Target, an SHSP (small heat shock protein) domain-containing protein from the Patescibacteria group: MSDQEYLNALAQTVLKSEEGQLSVDVIETPVSVVIRSAIAGLDASDLDVNVTHDTVTIRGTRHHHQSSHPEEIVHVQECFWGTFSRSVVLPCRVKGDEADAAIRNGILTITLPKAEPDGRIPVVDLNV

Starting antibody Fv: VH: EVQLQQSGAELVKPGASVKLSCTASGFTITRYDMHWVKQRPEKGLEWIGRIRPRLGSIKYDPKFQDKATITADTSSNTAYLQLSSLTSEDTAVYYCAGRRLGPLDYWGQGTTLTVSS VL: DIQMTQSPASLSASVGETVTITCRASGNVDDFVAWYQQKQGKSPQLLVYNADDLADGVPSRFSGSGSGTQYSLKINSLQPEDFGSYYCQHYFISPYTFGGGTKLEIK

Folding the sequences together gives this model.
């Protein structure tokens, strides 16, 4: 799907003004950054994880499956259906091309090795 | 139907190099990580490394960093494992395997490599 | 790097018995643990993933459990076709290391 086609699909929903936002936990270890996001109901084949050296963007779609009967009466509709996204600024630089991702019990886990494993920020000698 | 078809058995002399292949059918390798696994009877399964063909990203177990070179050709839907400076310790069965978002789901049939003088 | 320590290295049991194979991770693997069965002369095949999820087509006599750094594969009511080798593996962060393996022999 092209970027324009993607944007057009969003404009036909409520996501244009109020897109679903994925909740995330961001956890740092001495050697990695771990991101967890509740993705229950999202299709794993539609899941898109984009990682740079300091940012993760997660996108996916929760498709409303309707096995409708002609005489259904809707009493409550509070679930958000449609496109979800979240961008997260990471606490440190990571090796984005070495990201690992897995899904268990509706939770996406993204594991990102640190570019500097001890969390140390490189120090430039300013005596020059 | 998903299948990984590996190249045939190899008999090679010490000091040579060999390139093993793994061709996928039923899926495109750009949607998977392609892994290589070594098996000697005494050592069980050893993870060699993987390639993420979509990005060209490669990761090796440090034990294989100087022995193995993993590549892929997306146009032929094939992953490769090249082993260099062969010794008798490289005699093993080599498996390729595919992964999406979880464990190694699909395994090739294995390629037997024998290094003998 | 995270190491998987698998025990026992070999195990003999009779048909109908229940056996348990264990695997200890040297660090957090977030329950991203798989178990594979390898029959003599064949490729490994997935039995369990995510610590406790059974792969498609695997008999219900197999089950996985565990959390943290301790994981187990249990085989209830052993059948003759269960003879072979079993391996754990984590896939939390590369390298995706395997356990040392367990050879299961049916008496």
């Amino acid at each position: 799907m092209s970027d324009q086609e993607y944007l057009n699909a969003l404009a036909q929903t409520v996501l244009k003004s109020e897109e679903g936002q994925l909740s995330v936990d961001v956890i740092e270890t001495p050697v990695s950054v771990v991101i967890r996001s509740a993705i229950a109901g999202l299709d794993a084949s539609d899941l898109d994880v984009n990682v740079t050296h300091d940012t993760v963007t997660i996108r996916g779609t929760r498709h409303h499956h309707q096995s409708s009967h002609p005489e259904e009466i809707v009493h409550v509709q509070e679930c958000f259906w449609g496109t979800f996204s979240r961008s997260v600024v990471l606490p440190c630089r990571v090796k984005g091309d070495e990201a690992d991702a897995a899904i268990r019990n509706g939770i996406l886990t993204i594991t990102l090795p640190k570019a500097e494993p001890d969390g140390r920020i490189p120090v430039v000698d300013l005596n020059v | 139907e998903v299948q990984l078809q590996q190249s045939g058995a190899e008999l090679v002399k010490p000091g040579a190099s060999v390139k093993l292949s793994c061709t996928a059918s039923g899926f495109t390798i750009t949607r998977y990580d392609m892994h290589w696994v070594k098996q000697r009877p005494e050592k069980g399964l050893e993870w060699i490394g993987r390639i993420r063909p979509r990005l060209g990203s490669i990761k090796y177990d440090p034990k294989f960093q100087d022995k193995a070179t993993i590549t892929a050709d997306t146009s032929s839907n094939t992953a490769y494992l090249q082993l260099s400076s062969l010794t008798s310790e490289d005699t093993a069965v080599y498996y390729c395997a595919g992964r999406r978002l979880g464990p190694l789901d699909y395994w090739g049939q294995g390629t037997t490599l024998t290094v003998s003088s | 790097d995270i190491q998987m320590t698998q025990s026992p290295a070999s195990l003999s049991a009779s048909v109908g018995e229940t056996v348990t194979i264990t695997c200890r991770a040297s660090g957090n693997v977030d329950d991203f643990v798989a178990w594979y069965q390898q029959k003599q002369g064949k490729s490994p095949q997935l039995l369990v993933y995510n610590a406790d999820d059974l792969a498609d087509g695997v008999p219900s006599r197999f089950s996985g459990s565990g959390s943290g750094t301790q994981y187990s594969l249990k085989i209830n009511s052993l059948q003759p076709e269960d003879f072979g080798s079993y391996y754990c593996q984590h896939y939390f962060i590369s390298p995706y290391t395997f356990g040392g393996g367990t050879k299961l022999e049916i008496k």

The site centers on target residues D97–R104, which run from a loop into a strand, with R36, T109 and T111 on nearby strands and the stretch A44–L47 also close by. Numbering is sequential along each chain. Binder residues are marked VH or VL, and unmarked residues are the target's. All structures and outcomes are computed, and none is confirmed by experiment. Each variant is compared with the parent, the best design up to that point.

Computed against the parent, VH R52I in CDR-H2 is strongly negative for binding. The arginine hydrogen-bonds to the backbone of D97 and A99, in an acidic target loop. The variant yields no reliable pose, plausibly because isoleucine has neither the charge nor the hydrogen-bond donors to hold this loop.

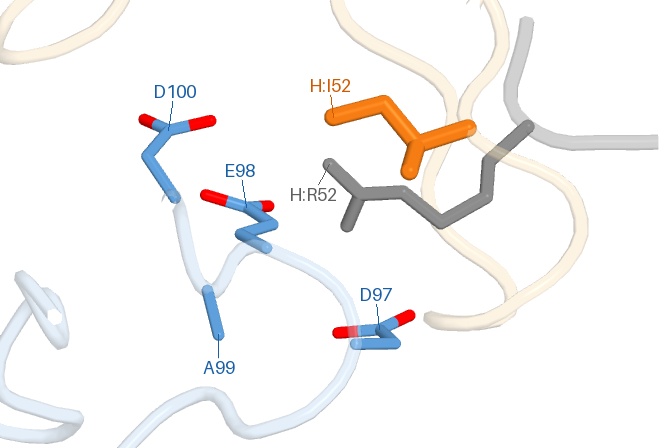
VH R52I laid onto the parent's pose near D97–D100, with the old side chain gray, the new one orange and target residues blue. These views use one predicted model apiece and draw its polar contacts as dashes; only those that persist from model to model count as bonds in the text.

Owing to VL D31G in CDR-L1, the predicted complex strengthens. The aspartate packs against R104 and forms a salt bridge with it, whereas glycine only grazes it. Elsewhere, VL S94 gains a hydrogen bond to D100. Glycine may let the loop settle more favorably, at little cost because VL D52 also pairs with R104. This variant becomes the parent.

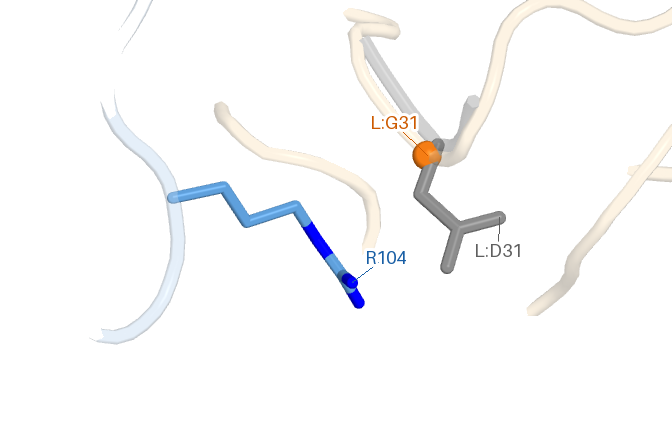
VL D31G beside target R104.

The predicted effect of VL D30E in CDR-L1 is to leave binding steady. Both acids form a salt bridge with R36, so that pairing appears to tolerate an extra methylene. A backbone hydrogen bond from VL F92 to T111 disappears without evident cost. The parent is retained.

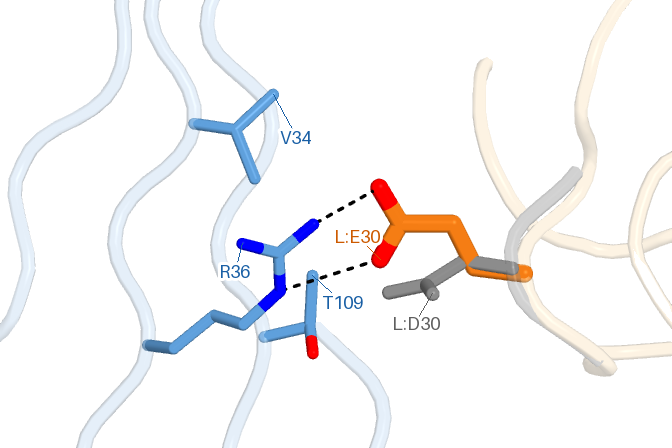
VL D30E with target V34, R36 and T109.

Assuming the binder acquires VL D52S in CDR-L2, the modelled complex is about as stable as before. Serine gives up the salt bridge to R104 and makes no lasting contact. That charge pair seems dispensable, perhaps because VL N50 and VL F32 also engage R104. The substitution is not adopted.

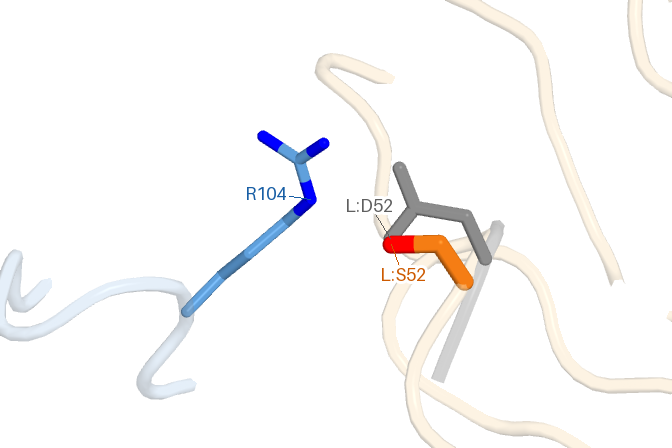
VL D52S beside target R104.

Against the target, the VL Y91I form is predicted to perform far worse than the parent. The CDR-L3 tyrosine packs against A102, a contact isoleucine does not maintain. Hydrogen bonds are also lost between VH L101 and I103, VL F92 and T111, and VL S94 and D100, although VH R52 gains a salt bridge to D100. The ring probably both covers the small alanine and supports the surrounding loops.

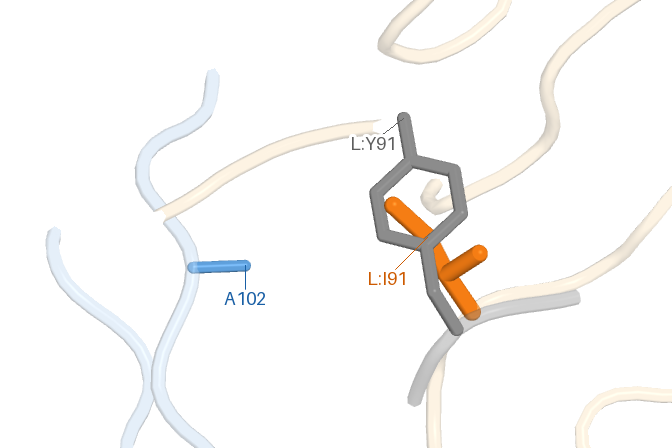
VL Y91I beside target A102.

VH R52Y is expected to weaken the complex greatly. No dependable pose emerges to replace the one in which arginine binds the backbone of D97 and A99. Tyrosine can donate a hydrogen bond but, like isoleucine, is uncharged, suggesting that this loop calls for the long reach and positive guanidinium group of arginine.

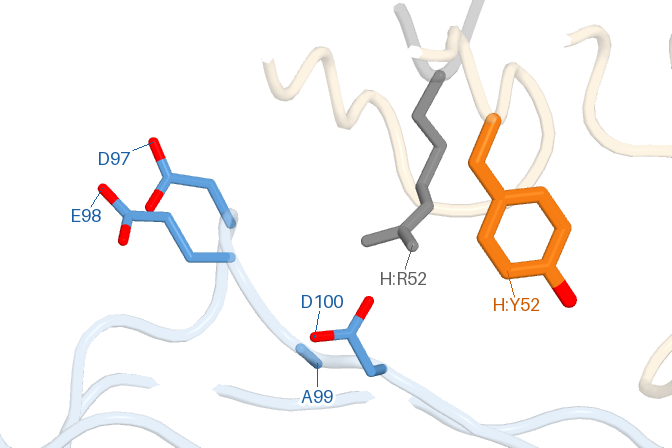
VH R52Y near target D97, E98, A99 and D100.

In the computed comparison, VH R31N in CDR-H1 is negative for binding. Arginine hydrogen-bonds to the backbone of S45, which asparagine is probably too short to reach. The bonds from VH L101 to I103 and from VL S94 to D100 also go, so this outlying contact may help seat the whole binder.

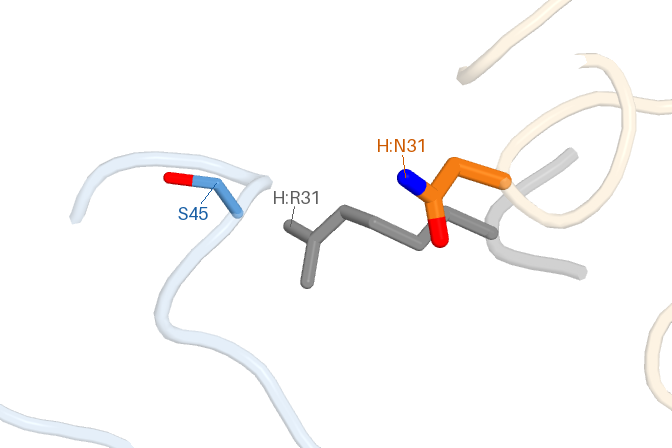
VH R31N beside target S45.

With VL F92M in CDR-L3, the modelled complex holds about as well as before. The parent's hydrogen bond to T111 comes from the main chain at this position, while methionine only brushes D100 and T111. Neither the ring nor that bond appears essential, and the parent stands.

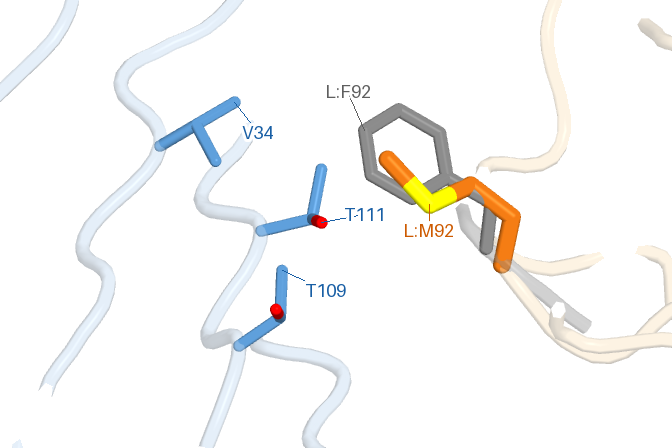
VL F92M with target V34, T109 and T111.

On a repeat of VH R52I, predicted binding is again much worsened. The hydrogen bonds to D97 and A99 have no hydrocarbon equivalent, and once more the variant finds no trustworthy pose.

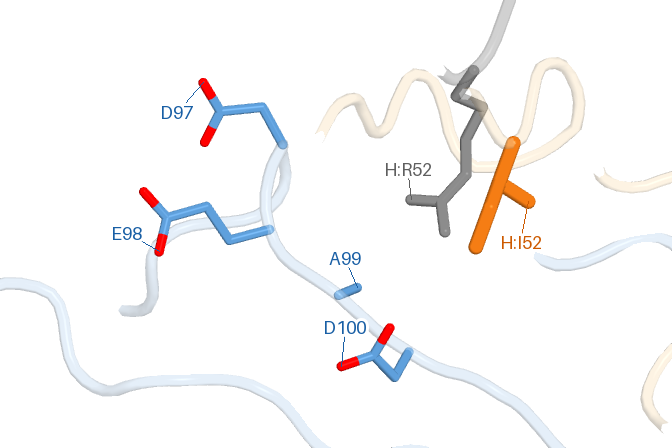
VH R52I near target D97, E98, A99 and D100.

If the binder acquires VH R50H in CDR-H2, the complex is predicted to be far less stable. Arginine only skims D97 and E98, histidine makes no persistent contact, and VH R52 picks up a salt bridge to D100. These contacts do not explain so large a loss. Arginine may supply useful charge near the acidic loop or support neighboring binder side chains.

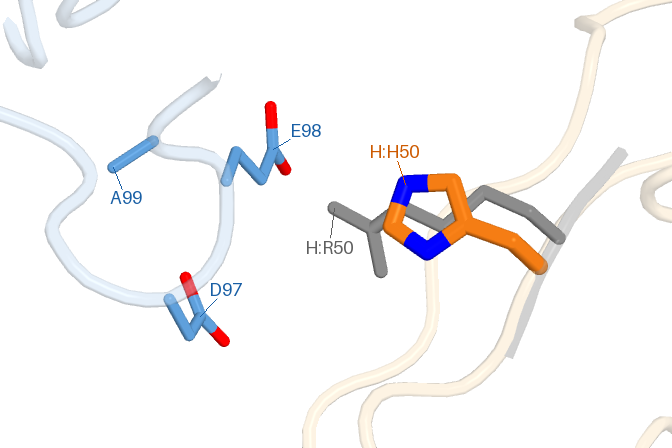
VH R50H near target D97, E98 and A99.

The VL F32Y form performs far worse than the parent in the prediction. This CDR-L1 phenylalanine packs against A102, R104 and T109, and the tyrosine variant cannot be placed with confidence. Only a hydroxyl is added, which suggests a snug site with no room or no partner for a polar group.

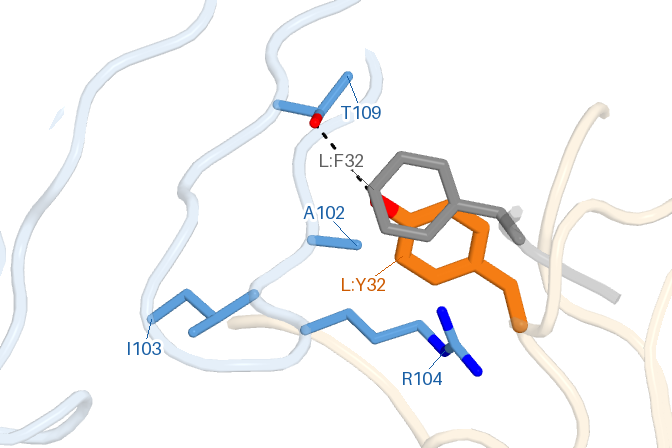
VL F32Y with target A102, I103, R104 and T109.

VL I93V in CDR-L3 is expected to strengthen the complex. Valine packs against T111 just as isoleucine does, while the backbone bond from VL F92 to T111 is lost. The contacts offer no clear reason for the gain, though the smaller branched side chain may fit the strand surface more easily. This variant, which retains VL D31G, becomes the parent.

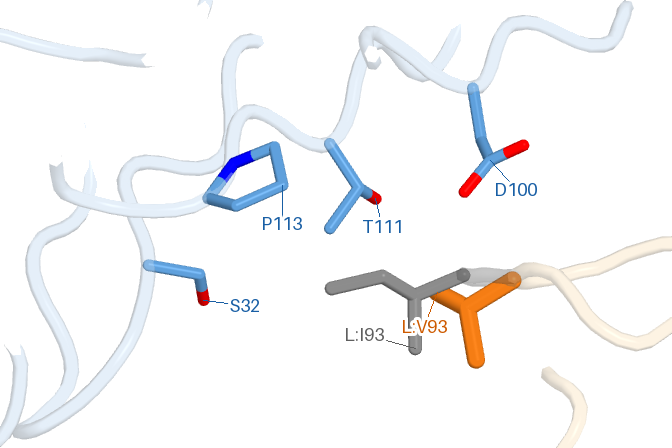
VL I93V with target S32, D100, T111 and P113.

Relative to this parent, VH R100K in CDR-H3 is computed to be strongly negative for binding. Arginine hydrogen-bonds to the backbone of A44 and L47, whereas lysine makes only glancing contact with S45. The adjacent VH L101 also loses its main-chain bond to I103. Charge is conserved, so the likely requirement is the guanidinium group's ability to span separate carbonyls.

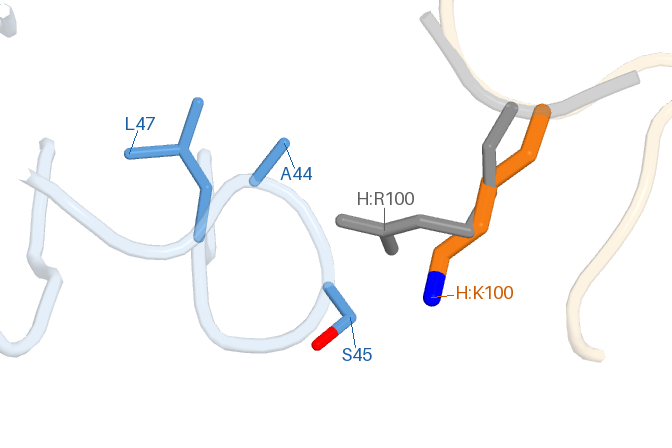
VH R100K with target A44, S45 and L47.

Owing to VH S57G in CDR-H2, the modelled complex weakens. Serine packs against D97 and hydrogen-bonds to its backbone, while glycine scarcely reaches it. The packing of VH L55 on D97 and the salt bridge from VL D52 to R104 also vanish. The small polar side chain probably helps hold CDR-H2 against the target loop.

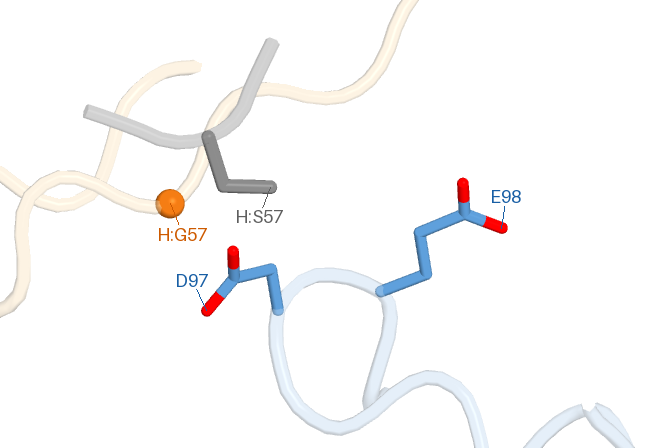
VH S57G near target D97 and E98.

For VH G56N in CDR-H2, predicted binding is steady. Neither residue keeps a contact with the target, which may be why the added side chain is tolerated. The neighboring VH S57 gains a hydrogen bond to D97 without a clear benefit, and the parent is kept.

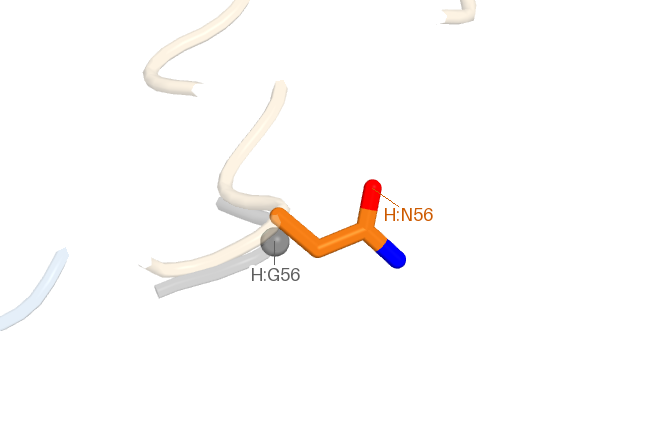
VH G56N, with no target residue close enough to be drawn.

Assuming the current parent acquires VL F32Y, the predicted complex is far less stable, as it was with the earlier parent. Phenylalanine here packs against I103 as well as A102, R104 and T109, and tyrosine again gives no credible pose. The apparent intolerance of a hydroxyl thus persists alongside VL I93V.

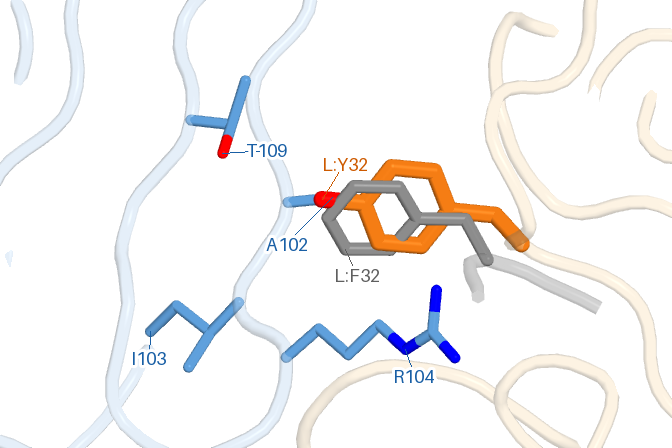
VL F32Y with target A102, I103, R104 and T109.

The best design overall carries VL D31G and VL I93V. It is predicted to bind far better than the starting Fv, with moderate confidence in the modelled interface, where VL G31 now hydrogen-bonds to R104 through its main chain.

Final sequence: VH: EVQLQQSGAELVKPGASVKLSCTASGFTITRYDMHWVKQRPEKGLEWIGRIRPRLGSIKYDPKFQDKATITADTSSNTAYLQLSSLTSEDTAVYYCAGRRLGPLDYWGQGTTLTVSS VL: DIQMTQSPASLSASVGETVTITCRASGNVDGFVAWYQQKQGKSPQLLVYNADDLADGVPSRFSGSGSGTQYSLKINSLQPEDFGSYYCQHYFVSPYTFGGGTKLEIK

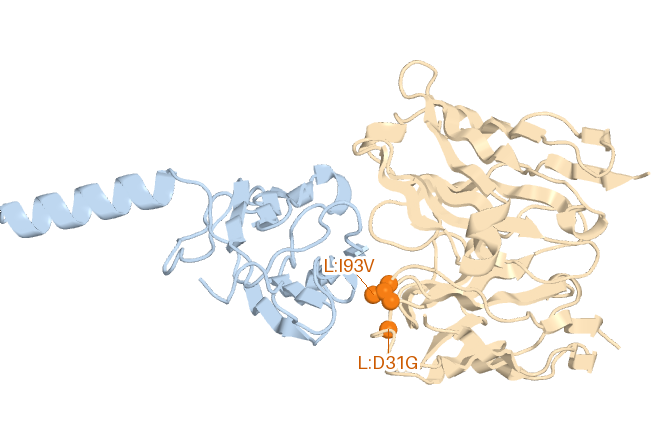
The whole final complex, with the target pale blue, the binder pale orange and side chains that differ from the start as orange spheres.

For this target, the predictions favor arginines that reach exposed backbone: VH R52 at D97 and A99, VH R100 at A44 and L47, and VH R31 at S45. They also favor VH R50 near the acidic loop and the small hydroxyl side chain of VH S57 at D97. Around A102 they favor aromatic packing, with phenylalanine at VL 32 and tyrosine at VL 91. VH K59, VH R99, VH L101, VL N50, VL S94 and VL Y96 also contact the target, but their requirements are untested.

Smaller residues are preferred at VL 31 and VL 93, namely glycine and valine, while VL 30, VL 52, VL 92 and VH 56 tolerate the substitutions tried. The predictions argue against replacing the anchoring arginines (even with lysine at VH 100), adding a hydroxyl at VL 32, removing the ring at VL 91 or stripping the side chain from VH 57. Salt bridges to R104 appear to matter less than backbone hydrogen bonds elsewhere and close packing around A102.